# Reading a minibinder interface on an archaeal nickel-responsive regulator

The starting design is a 72-residue minibinder that sits along the edge of a β-sheet in its target, a putative nickel-responsive regulator from Archaea.

Target sequence: MSKPDAVARVSVSLPPGLLEKFDRVAGETGFKDRSKALQLSMRNFIAEEESVHTAGSITGALLVIYNHETRGIDARLTDLEHDNRKIIASSTHMHLGPSHCLKVLVVRGRVREVRGFEKQLRNLKGIMQLKLSFLKTESD

Starting design: MKEKYKKEYKKEYRKIAKEYAKKHGGTIKFKDEPAQVEYDPDDPDLKKAIAIEFALTLAQFTIDFLLKKDKQ

Computed backbone of the complex, before any changes:
Amino acid sequence: MSKPDAVARVSVSLPPGLLEKFDRVAGETGFKDRSKALQLSMRNFIAEEESVHTAGSITGALLVIYNHETRGIDARLTDLEHDNRKIIASSTHMHLGPSHCLKVLVVRGRVREVRGFEKQLRNLKGIMQLKLSFLKTESD
Amino acid sequence: MKEKYKKEYKKEYRKIAKEYAKKHGGTIKFKDEPAQVEYDPDDPDLKKAIAIEFALTLAQFTIDFLLKKDKQ
Repeated sequence: MSKPDAVARVSVSLPPGLLEKFDRVAGETGFKDRSKALQLSMRNFIAEEESVHTAGSITGALLVIYNHETRGIDARLTDLEHDNRKIIASSTHMHLGPSHCLKVLVVRGRVREVRGFEKQLRNLKGIMQLKLSFLKTESD
Repeated sequence: MKEKYKKEYKKEYRKIAKEYAKKHGGTIKFKDEPAQVEYDPDDPDLKKAIAIEFALTLAQFTIDFLLKKDKQ
């Protein structure tokens, strides 16, 4: 009976262009095995999401790269920003190319509020990258 | 941000953005709620780099402003 080798096997649907780019970048960075590259990617995602567990307030920057041509994304972003306006200090909107935009939102608020906003953004269609960089304020 | 600092912040935020666009060319649009700027640089060869530097400069100013007013 093999004790060390239990694995989960899954199937996923991915845009072909994304998968091709992932495989190319994984190869360029030294991975020979798609599963190993995915495993590291999953471990990093988990670590980043679990690192924000402190009660209190944060001040930081939320970086959003999105496909501007996605149907309805501008209206949905406007609605989400309005709903979360209490924690948004500023927004900078930049065109990076024909269909891609960068939005940088400086946020300051309770951890739960900022994480909630981040989750809402992550769930929008057309969001391509999302990163929260932050400084923790000293008082709680 | 406390309401009493929002006017001072917006004035300086917009000043920084305008000076940057003057230096690098391009178009700027502002909105008031939340404080928002859209900037499109003129130079096609440096557009991405200029856009990123612009956004990070404004983000850093905003963070510094918020932290400075916490000390006051």

The structures and binding effects described here all come from computation, and none has been measured.

The binder's strand 2 pairs with a target strand, with backbone hydrogen bonds running from binder A35, V37 and Y39 to target S91 and H93. Helix 2 lies across the sheet, covering target T92, M94, L96, V104, V106 and L135 and reaching R108. Helix 1 approaches target S90. Each variant is built on, and compared with, the best design so far, called the baseline. Mutations always refer to the binder.

## Helix 2 and strand 2 against the sheet

The first mutation is A55G, in helix 2, where the alanine rests against target T92, M94 and V104. Under A55G, predicted binding to the target is worse. The variant has no reliable modelled pose. Glycine removes a methyl group from a largely nonpolar patch and makes a helix more flexible, and either could be responsible.

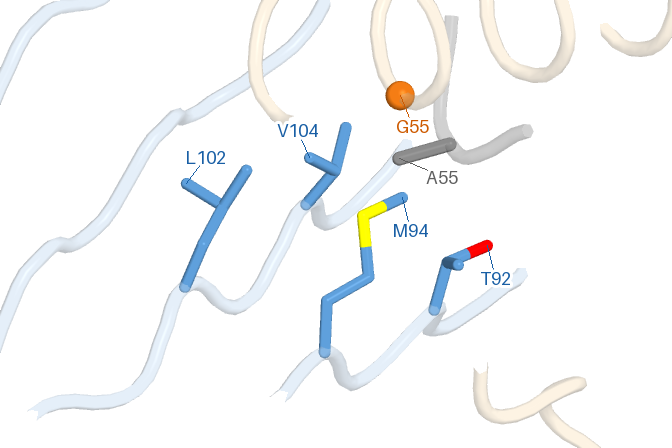
A55G beside target T92, M94, L102 and V104, with the old side chain in gray, the new one in orange and target residues in blue. Each close-up shows one of several predicted models, with close polar atoms joined by dashes; a bond that most other predictions lack is treated as absent in the text.

In strand 2, Y39F alters a residue that pairs with the backbone of target H93 and leans on M94. This variant, assessed against the target, shows a loss in predicted affinity. Again no dependable pose emerges. Phenylalanine could in principle make the same contacts, so they do not explain why the hydroxyl seems to matter.

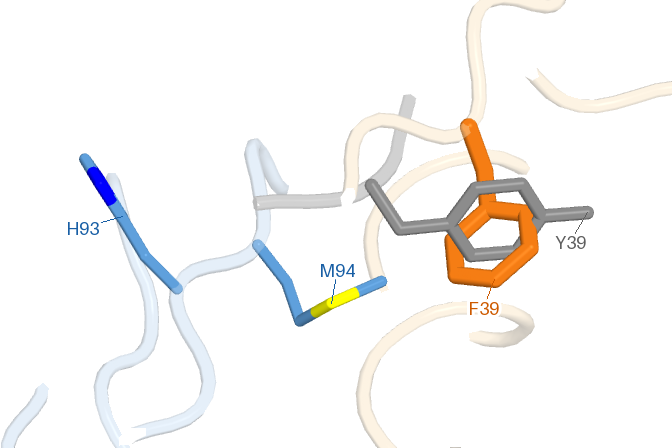
Y39F, laid onto the earlier design's pose, near target H93 and M94.

M1N and L66D come together. Binder M1 has no regular contact with the target, while L66 in helix 2 lies against target R108. The short version for this pair: much worse predicted binding. The model cannot place the binder with confidence. Aspartate might seem a natural partner for arginine, but it gives up leucine's nonpolar surface and suits a helix poorly. That makes L66D the likelier cause, although neither mutation is tested alone.

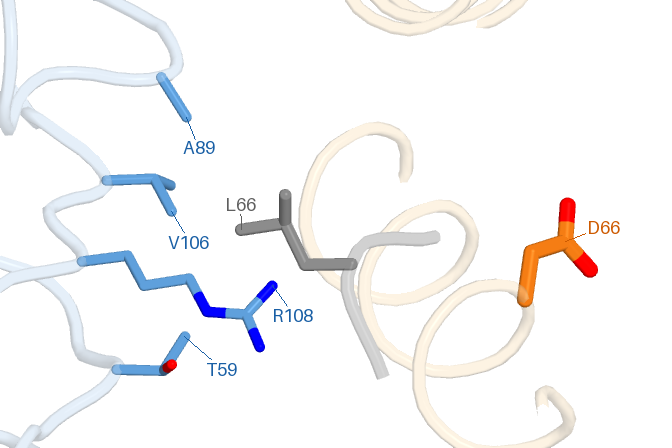
L66D, laid onto the earlier design's pose, among target T59, A89, V106 and R108.

## Strand 2 and the loop before it

E33N changes a loop residue that makes no lasting contact with the target. With E33N, binding is predicted to be better, and this becomes the baseline. The asparagine also stays clear of the target. Elsewhere, binder I63 reaches target G60, binder D40 leaves target H95, and binder Y13 loses its fit against target S90 and its hydrogen bond to T92. These shifts do not explain the gain, which might come from the loop's shape or the removal of a negative charge.

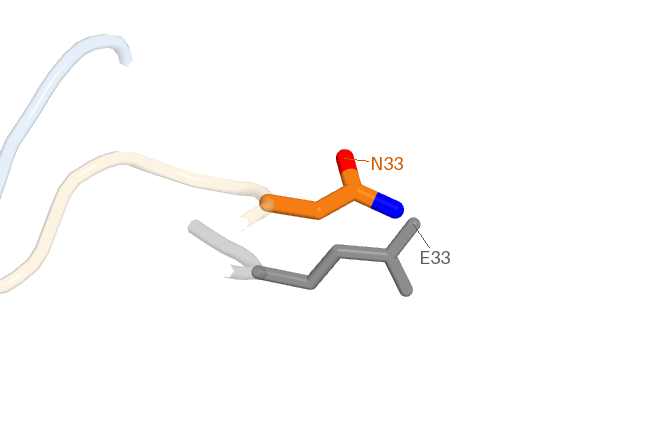
E33N, with no target residue close enough to be drawn.

V37I enlarges a strand 2 residue that pairs with target S91 and H93 and sets its side chain against T92. Variant V37I, judged against the target, brings a loss in computed affinity. Isoleucine keeps the backbone bond to H93 but loses the S91 bond and the T92 contact. Binder F54 also leaves target T92, although binder Y13 regains its hydrogen bond there. The extra carbon probably crowds a closely fitted site.

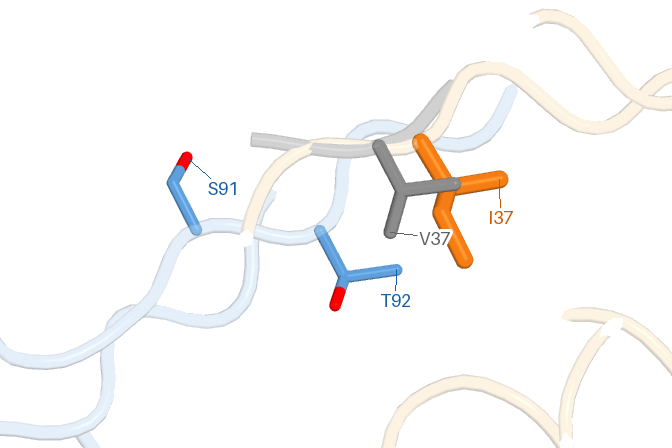
V37I next to target S91 and T92.

V37L revisits that valine, together with L58F in helix 2, where the leucine only grazes target T92. In short, predicted binding is worse with the pair. Binder L37 keeps its backbone pairing but misses target T92, and F58 settles against target S90. The hydrogen bonds from binder Y39 to target H93 and from binder E38 to target H95 disappear. Crowding at position 37 would fit again, but the phenylalanine may share the blame.

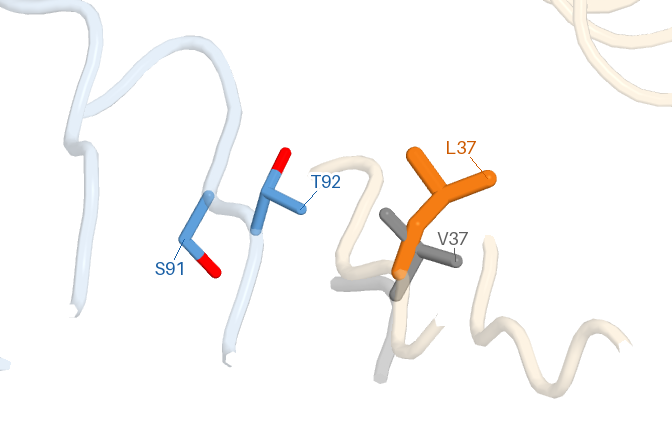
V37L next to target S91 and T92.

## Around target S90 and S91

Y13F removes a hydroxyl from helix 1, at a tyrosine that has no consistent target contact in the current baseline. Under Y13F, modelled binding is better, and the mutation joins E33N in the baseline. The ring now rests on target S90, and binder L66 returns to target R108, although binder I63 moves off target V106 and L135. A plausible reading is that the ring settles in more easily without a hydroxyl that needs a partner.

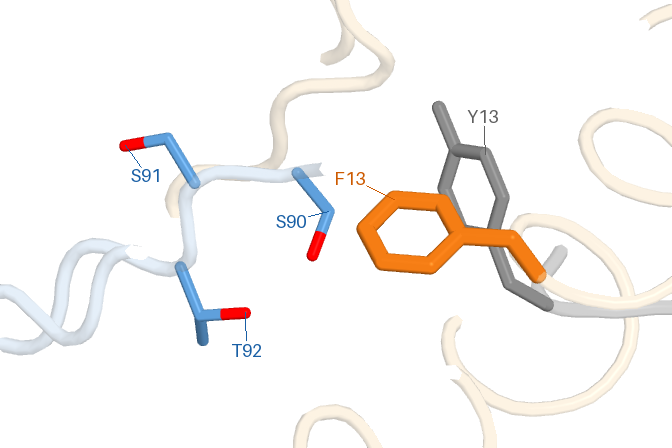
Y13F near target S90, S91 and T92.

Q36D places a shorter, charged side chain in strand 2, where glutamine lies against target S91. Against the target, this variant shows a large loss in predicted affinity. Aspartate still touches S91, and binder I63 recovers target V106 and L135, but binder Y9 loses a hydrogen bond it was making to target S90. The contacts alone hardly account for so large a drop. Aspartate is a poor strand former, and nearby target E81 may repel it.

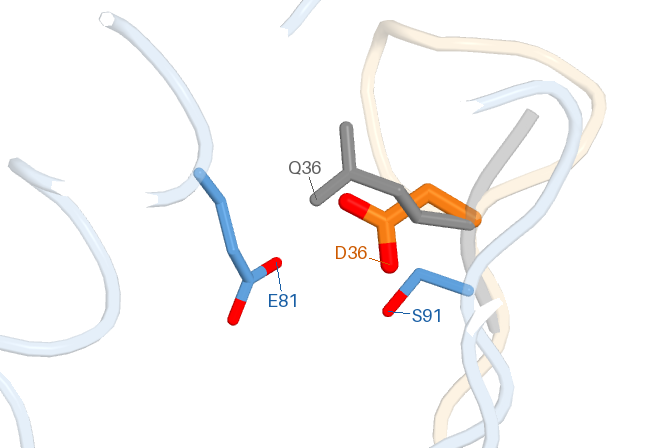
Q36D with target E81 and S91.

P34T replaces the loop proline that sits against target I88 and A89. The short version for P34T: binding is expected to be much worse. Threonine makes no sustained target contact, the bond from binder Y9 to target S90 breaks, and binder F54 leaves target T92. Proline probably both supplies a nonpolar surface and holds the loop in shape as it enters the strand pairing.

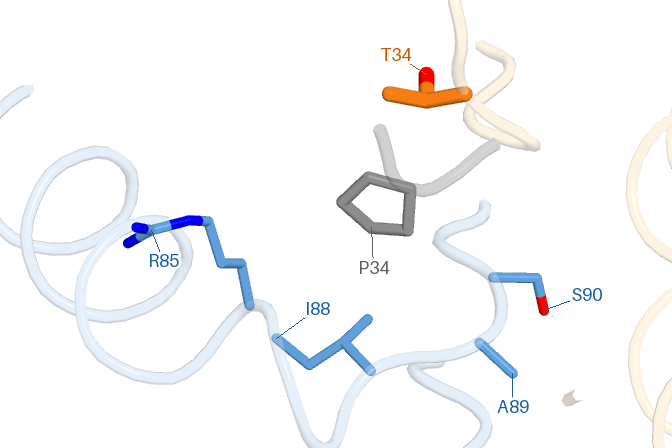
P34T near target R85, I88, A89 and S90.

The next variant combines Q36D, at the glutamine against target S91, with E53D, at a helix 2 position that has no stable target contact. Under these mutations, binding is predicted to be much worse. Binder D36 only brushes S91, and D53 remains out of contact. Binder Y9 and F13 lose their contacts with target S90, and binder P34 leaves target I88. Q36D alone gives a similarly large predicted drop, so little can be concluded about E53D.

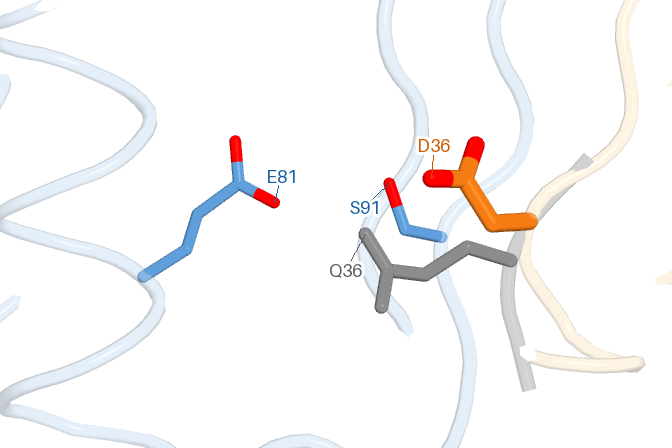
Q36D with target E81 and S91, in the variant that also carries E53D.

P34T is then paired with K48R, changing the proline beside target I88 and A89 and a helix 2 lysine that lies along target L96. The result is a large loss in computed affinity. Arginine keeps the L96 contact, while threonine now meets target S91. Binder V37 loses both its backbone bond to S91 and its contact with target T92. As with P34T alone, a loop that no longer sits properly seems sufficient to explain the result.

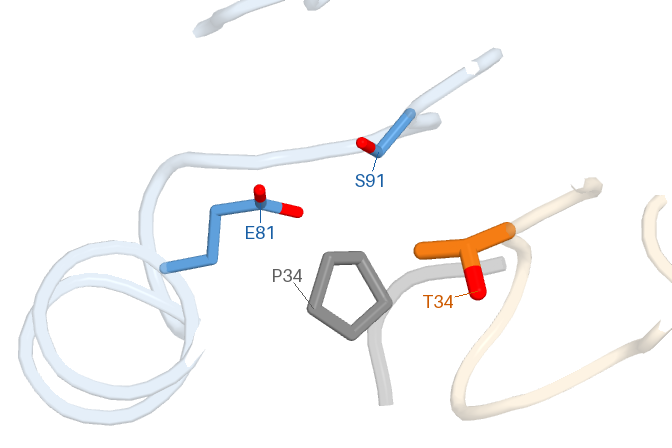
P34T near target E81 and S91, with the old binder laid onto the new pose.

Another variant joins Q36D, at the target S91 contact, to A51I in helix 2, where alanine touches target M94. In brief, modelled binding is much worse. Isoleucine reaches target M94 and L96, and aspartate forms a hydrogen bond to the S91 backbone. However, the contacts of binder Y9 and F13 with target S90, and of binder P34 with target I88, are lost again. The new contacts apparently cannot offset Q36D, and the effect of A51I itself remains unknown.

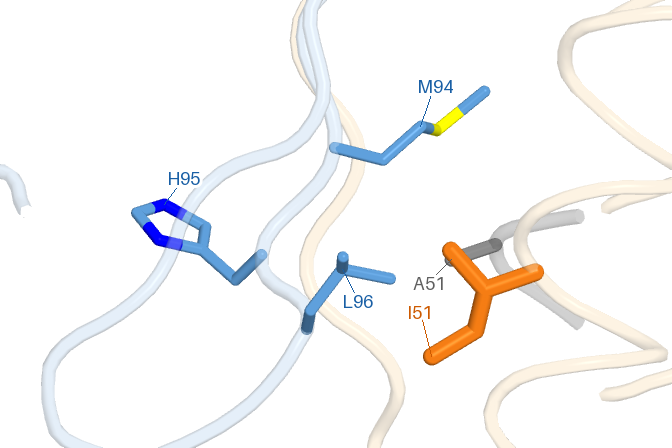
A51I beside target M94, H95 and L96.

Y9F and K48R change the helix 1 tyrosine that hydrogen-bonds to target S90 and the lysine along target L96. With both, predicted binding is better, and both enter the baseline. Binder F9 lies against S90, R48 stays on L96, and binder T62 gains close contact with target A89 and S90. Closer packing may compensate for the missing hydrogen bond, but neither mutation is isolated, so the credit belongs to the pair.

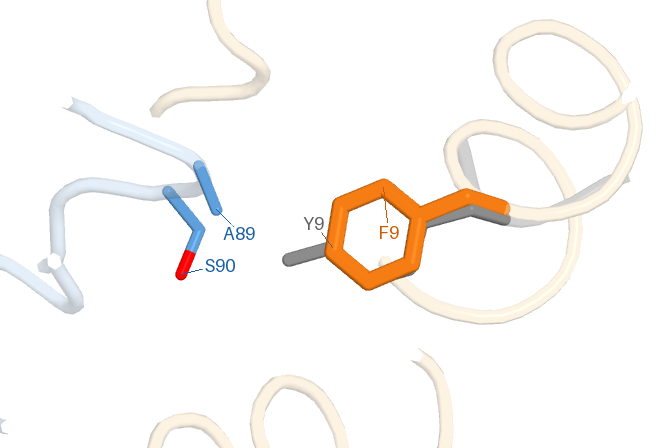
Y9F beside target A89 and S90.

Q36D is tried alone on this new baseline, where the glutamine still rests on target S91. This variant shows a loss in predicted affinity. Aspartate scarcely reaches S91, and binder P34 slips off target I88. This baseline has no Y9 hydrogen bond to lose, so that bond cannot be the whole explanation for the earlier results. A mismatch of aspartate with this strand position fits every case.

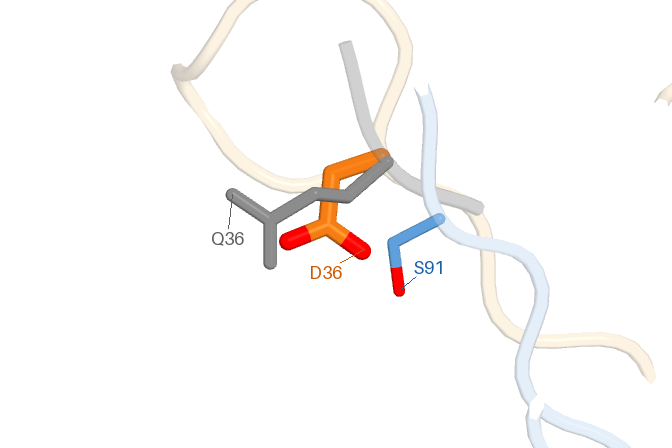
Q36D beside target S91, on the baseline carrying Y9F and K48R.

F13L swaps the helix 1 ring that rests on target S90 for a smaller aliphatic side chain. The short version for F13L: much worse predicted binding. Leucine holds no contact with the target, binder V37 loses target T92, and binder T62 loses target A89. The ring probably fills space and supports its neighbours in a way leucine cannot.

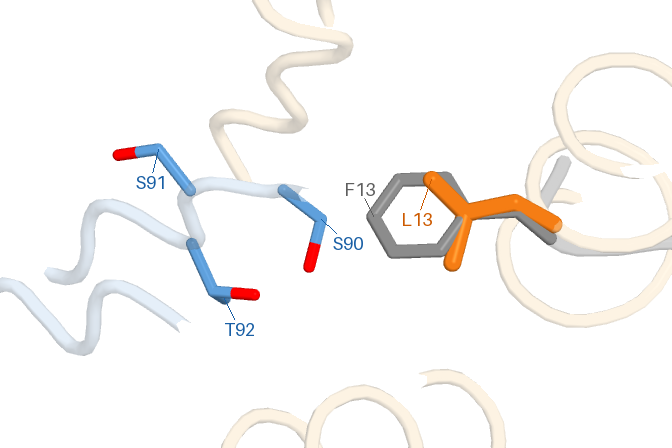
F13L near target S90, S91 and T92.

V37T keeps the shape of the valine that pairs with target S91 and H93 and touches T92, but exchanges a methyl for a hydroxyl. Under V37T, predicted binding is much worse. Threonine retains all those contacts, and the only one lost is between binder P41 and target M94, so the contacts explain little. Burying a polar group may be the cost. Together with the isoleucine and leucine variants, this suggests a site sensitive to both size and polarity.

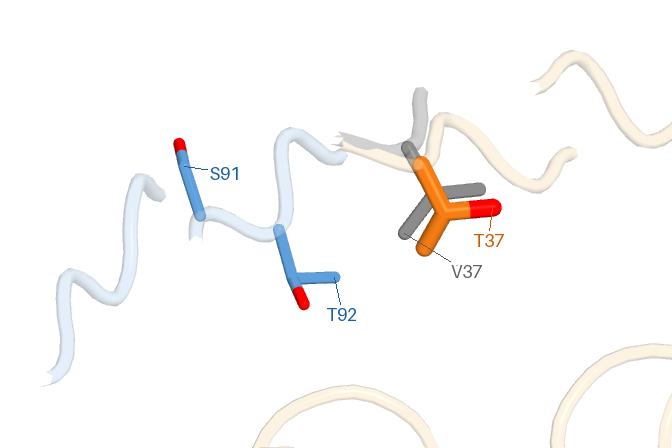
V37T next to target S91 and T92.

## Helix 2 and target R108

D70S removes the helix 2 carboxylate that forms a salt bridge with target R108. Variant D70S shows essentially no change in predicted affinity, and the baseline stays. Serine only skims R108. The salt bridge probably contributes little, as is common where water competes for both charges.

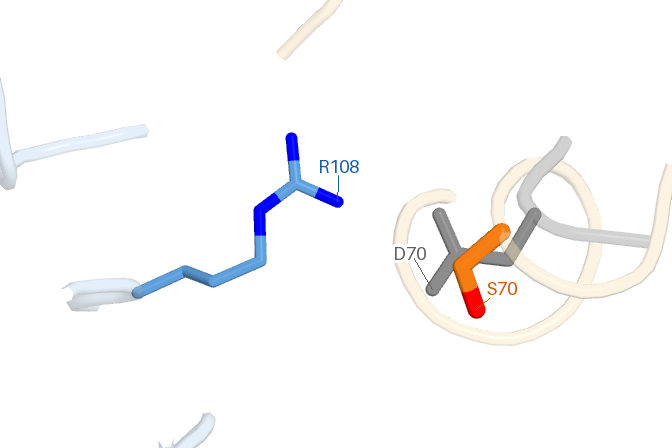
D70S beside target R108.

D70E lengthens the same salt-bridging side chain while keeping its charge. The short version for D70E: binding is expected to be about the same, so the aspartate stays. Glutamate keeps the bridge and also lies against target R108. The added contact brings no evident benefit, which again suggests a tolerant position.

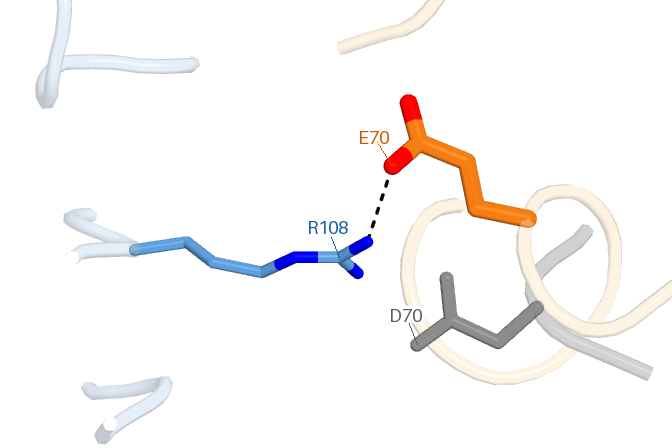
D70E beside target R108.

## The resulting complex

The best design overall carries Y9F, Y13F, E33N and K48R. It is predicted to bind far better than the starting design, and its interface is modelled with confidence.

Final design: MKEKYKKEFKKEFRKIAKEYAKKHGGTIKFKDNPAQVEYDPDDPDLKRAIAIEFALTLAQFTIDFLLKKDKQ

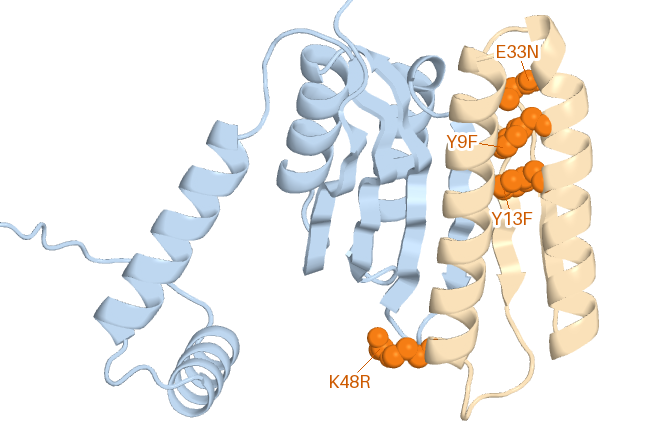
The final complex, with the target in pale blue, the binder in pale orange and the side chains that differ from the start as orange spheres.

## What this target wants from a binder

The predictions favor a binder that pairs its backbone with target S91 and H93 through positions 35, 37 and 39. They prefer small, nonpolar valine at 37, against target T92, along with glutamine at 36 and tyrosine at 39. In the preceding loop, they favor proline at 34, against target I88, and asparagine over glutamate at 33.

Beside target S90, the modelled preference is for phenylalanine at binder position 13. Phenylalanine at 9 and arginine at 48, the latter against target L96, are supported only as a pair. Helix 2 covers the sheet with A51, F54, A55, T62, I63 and L66. Of these, alanine at 55 has direct support and leucine at 66 more tentative support. Position 70 accepts aspartate, glutamate or serine about equally.

The predictions argue against aspartate at 36, threonine at 34, a larger or polar side chain at 37, leucine at 13, phenylalanine at 39, glycine at 55 and probably aspartate at 66. Overall, they favor a well-held strand pairing flanked by closely fitted nonpolar side chains, and place little weight on the salt bridge to target R108.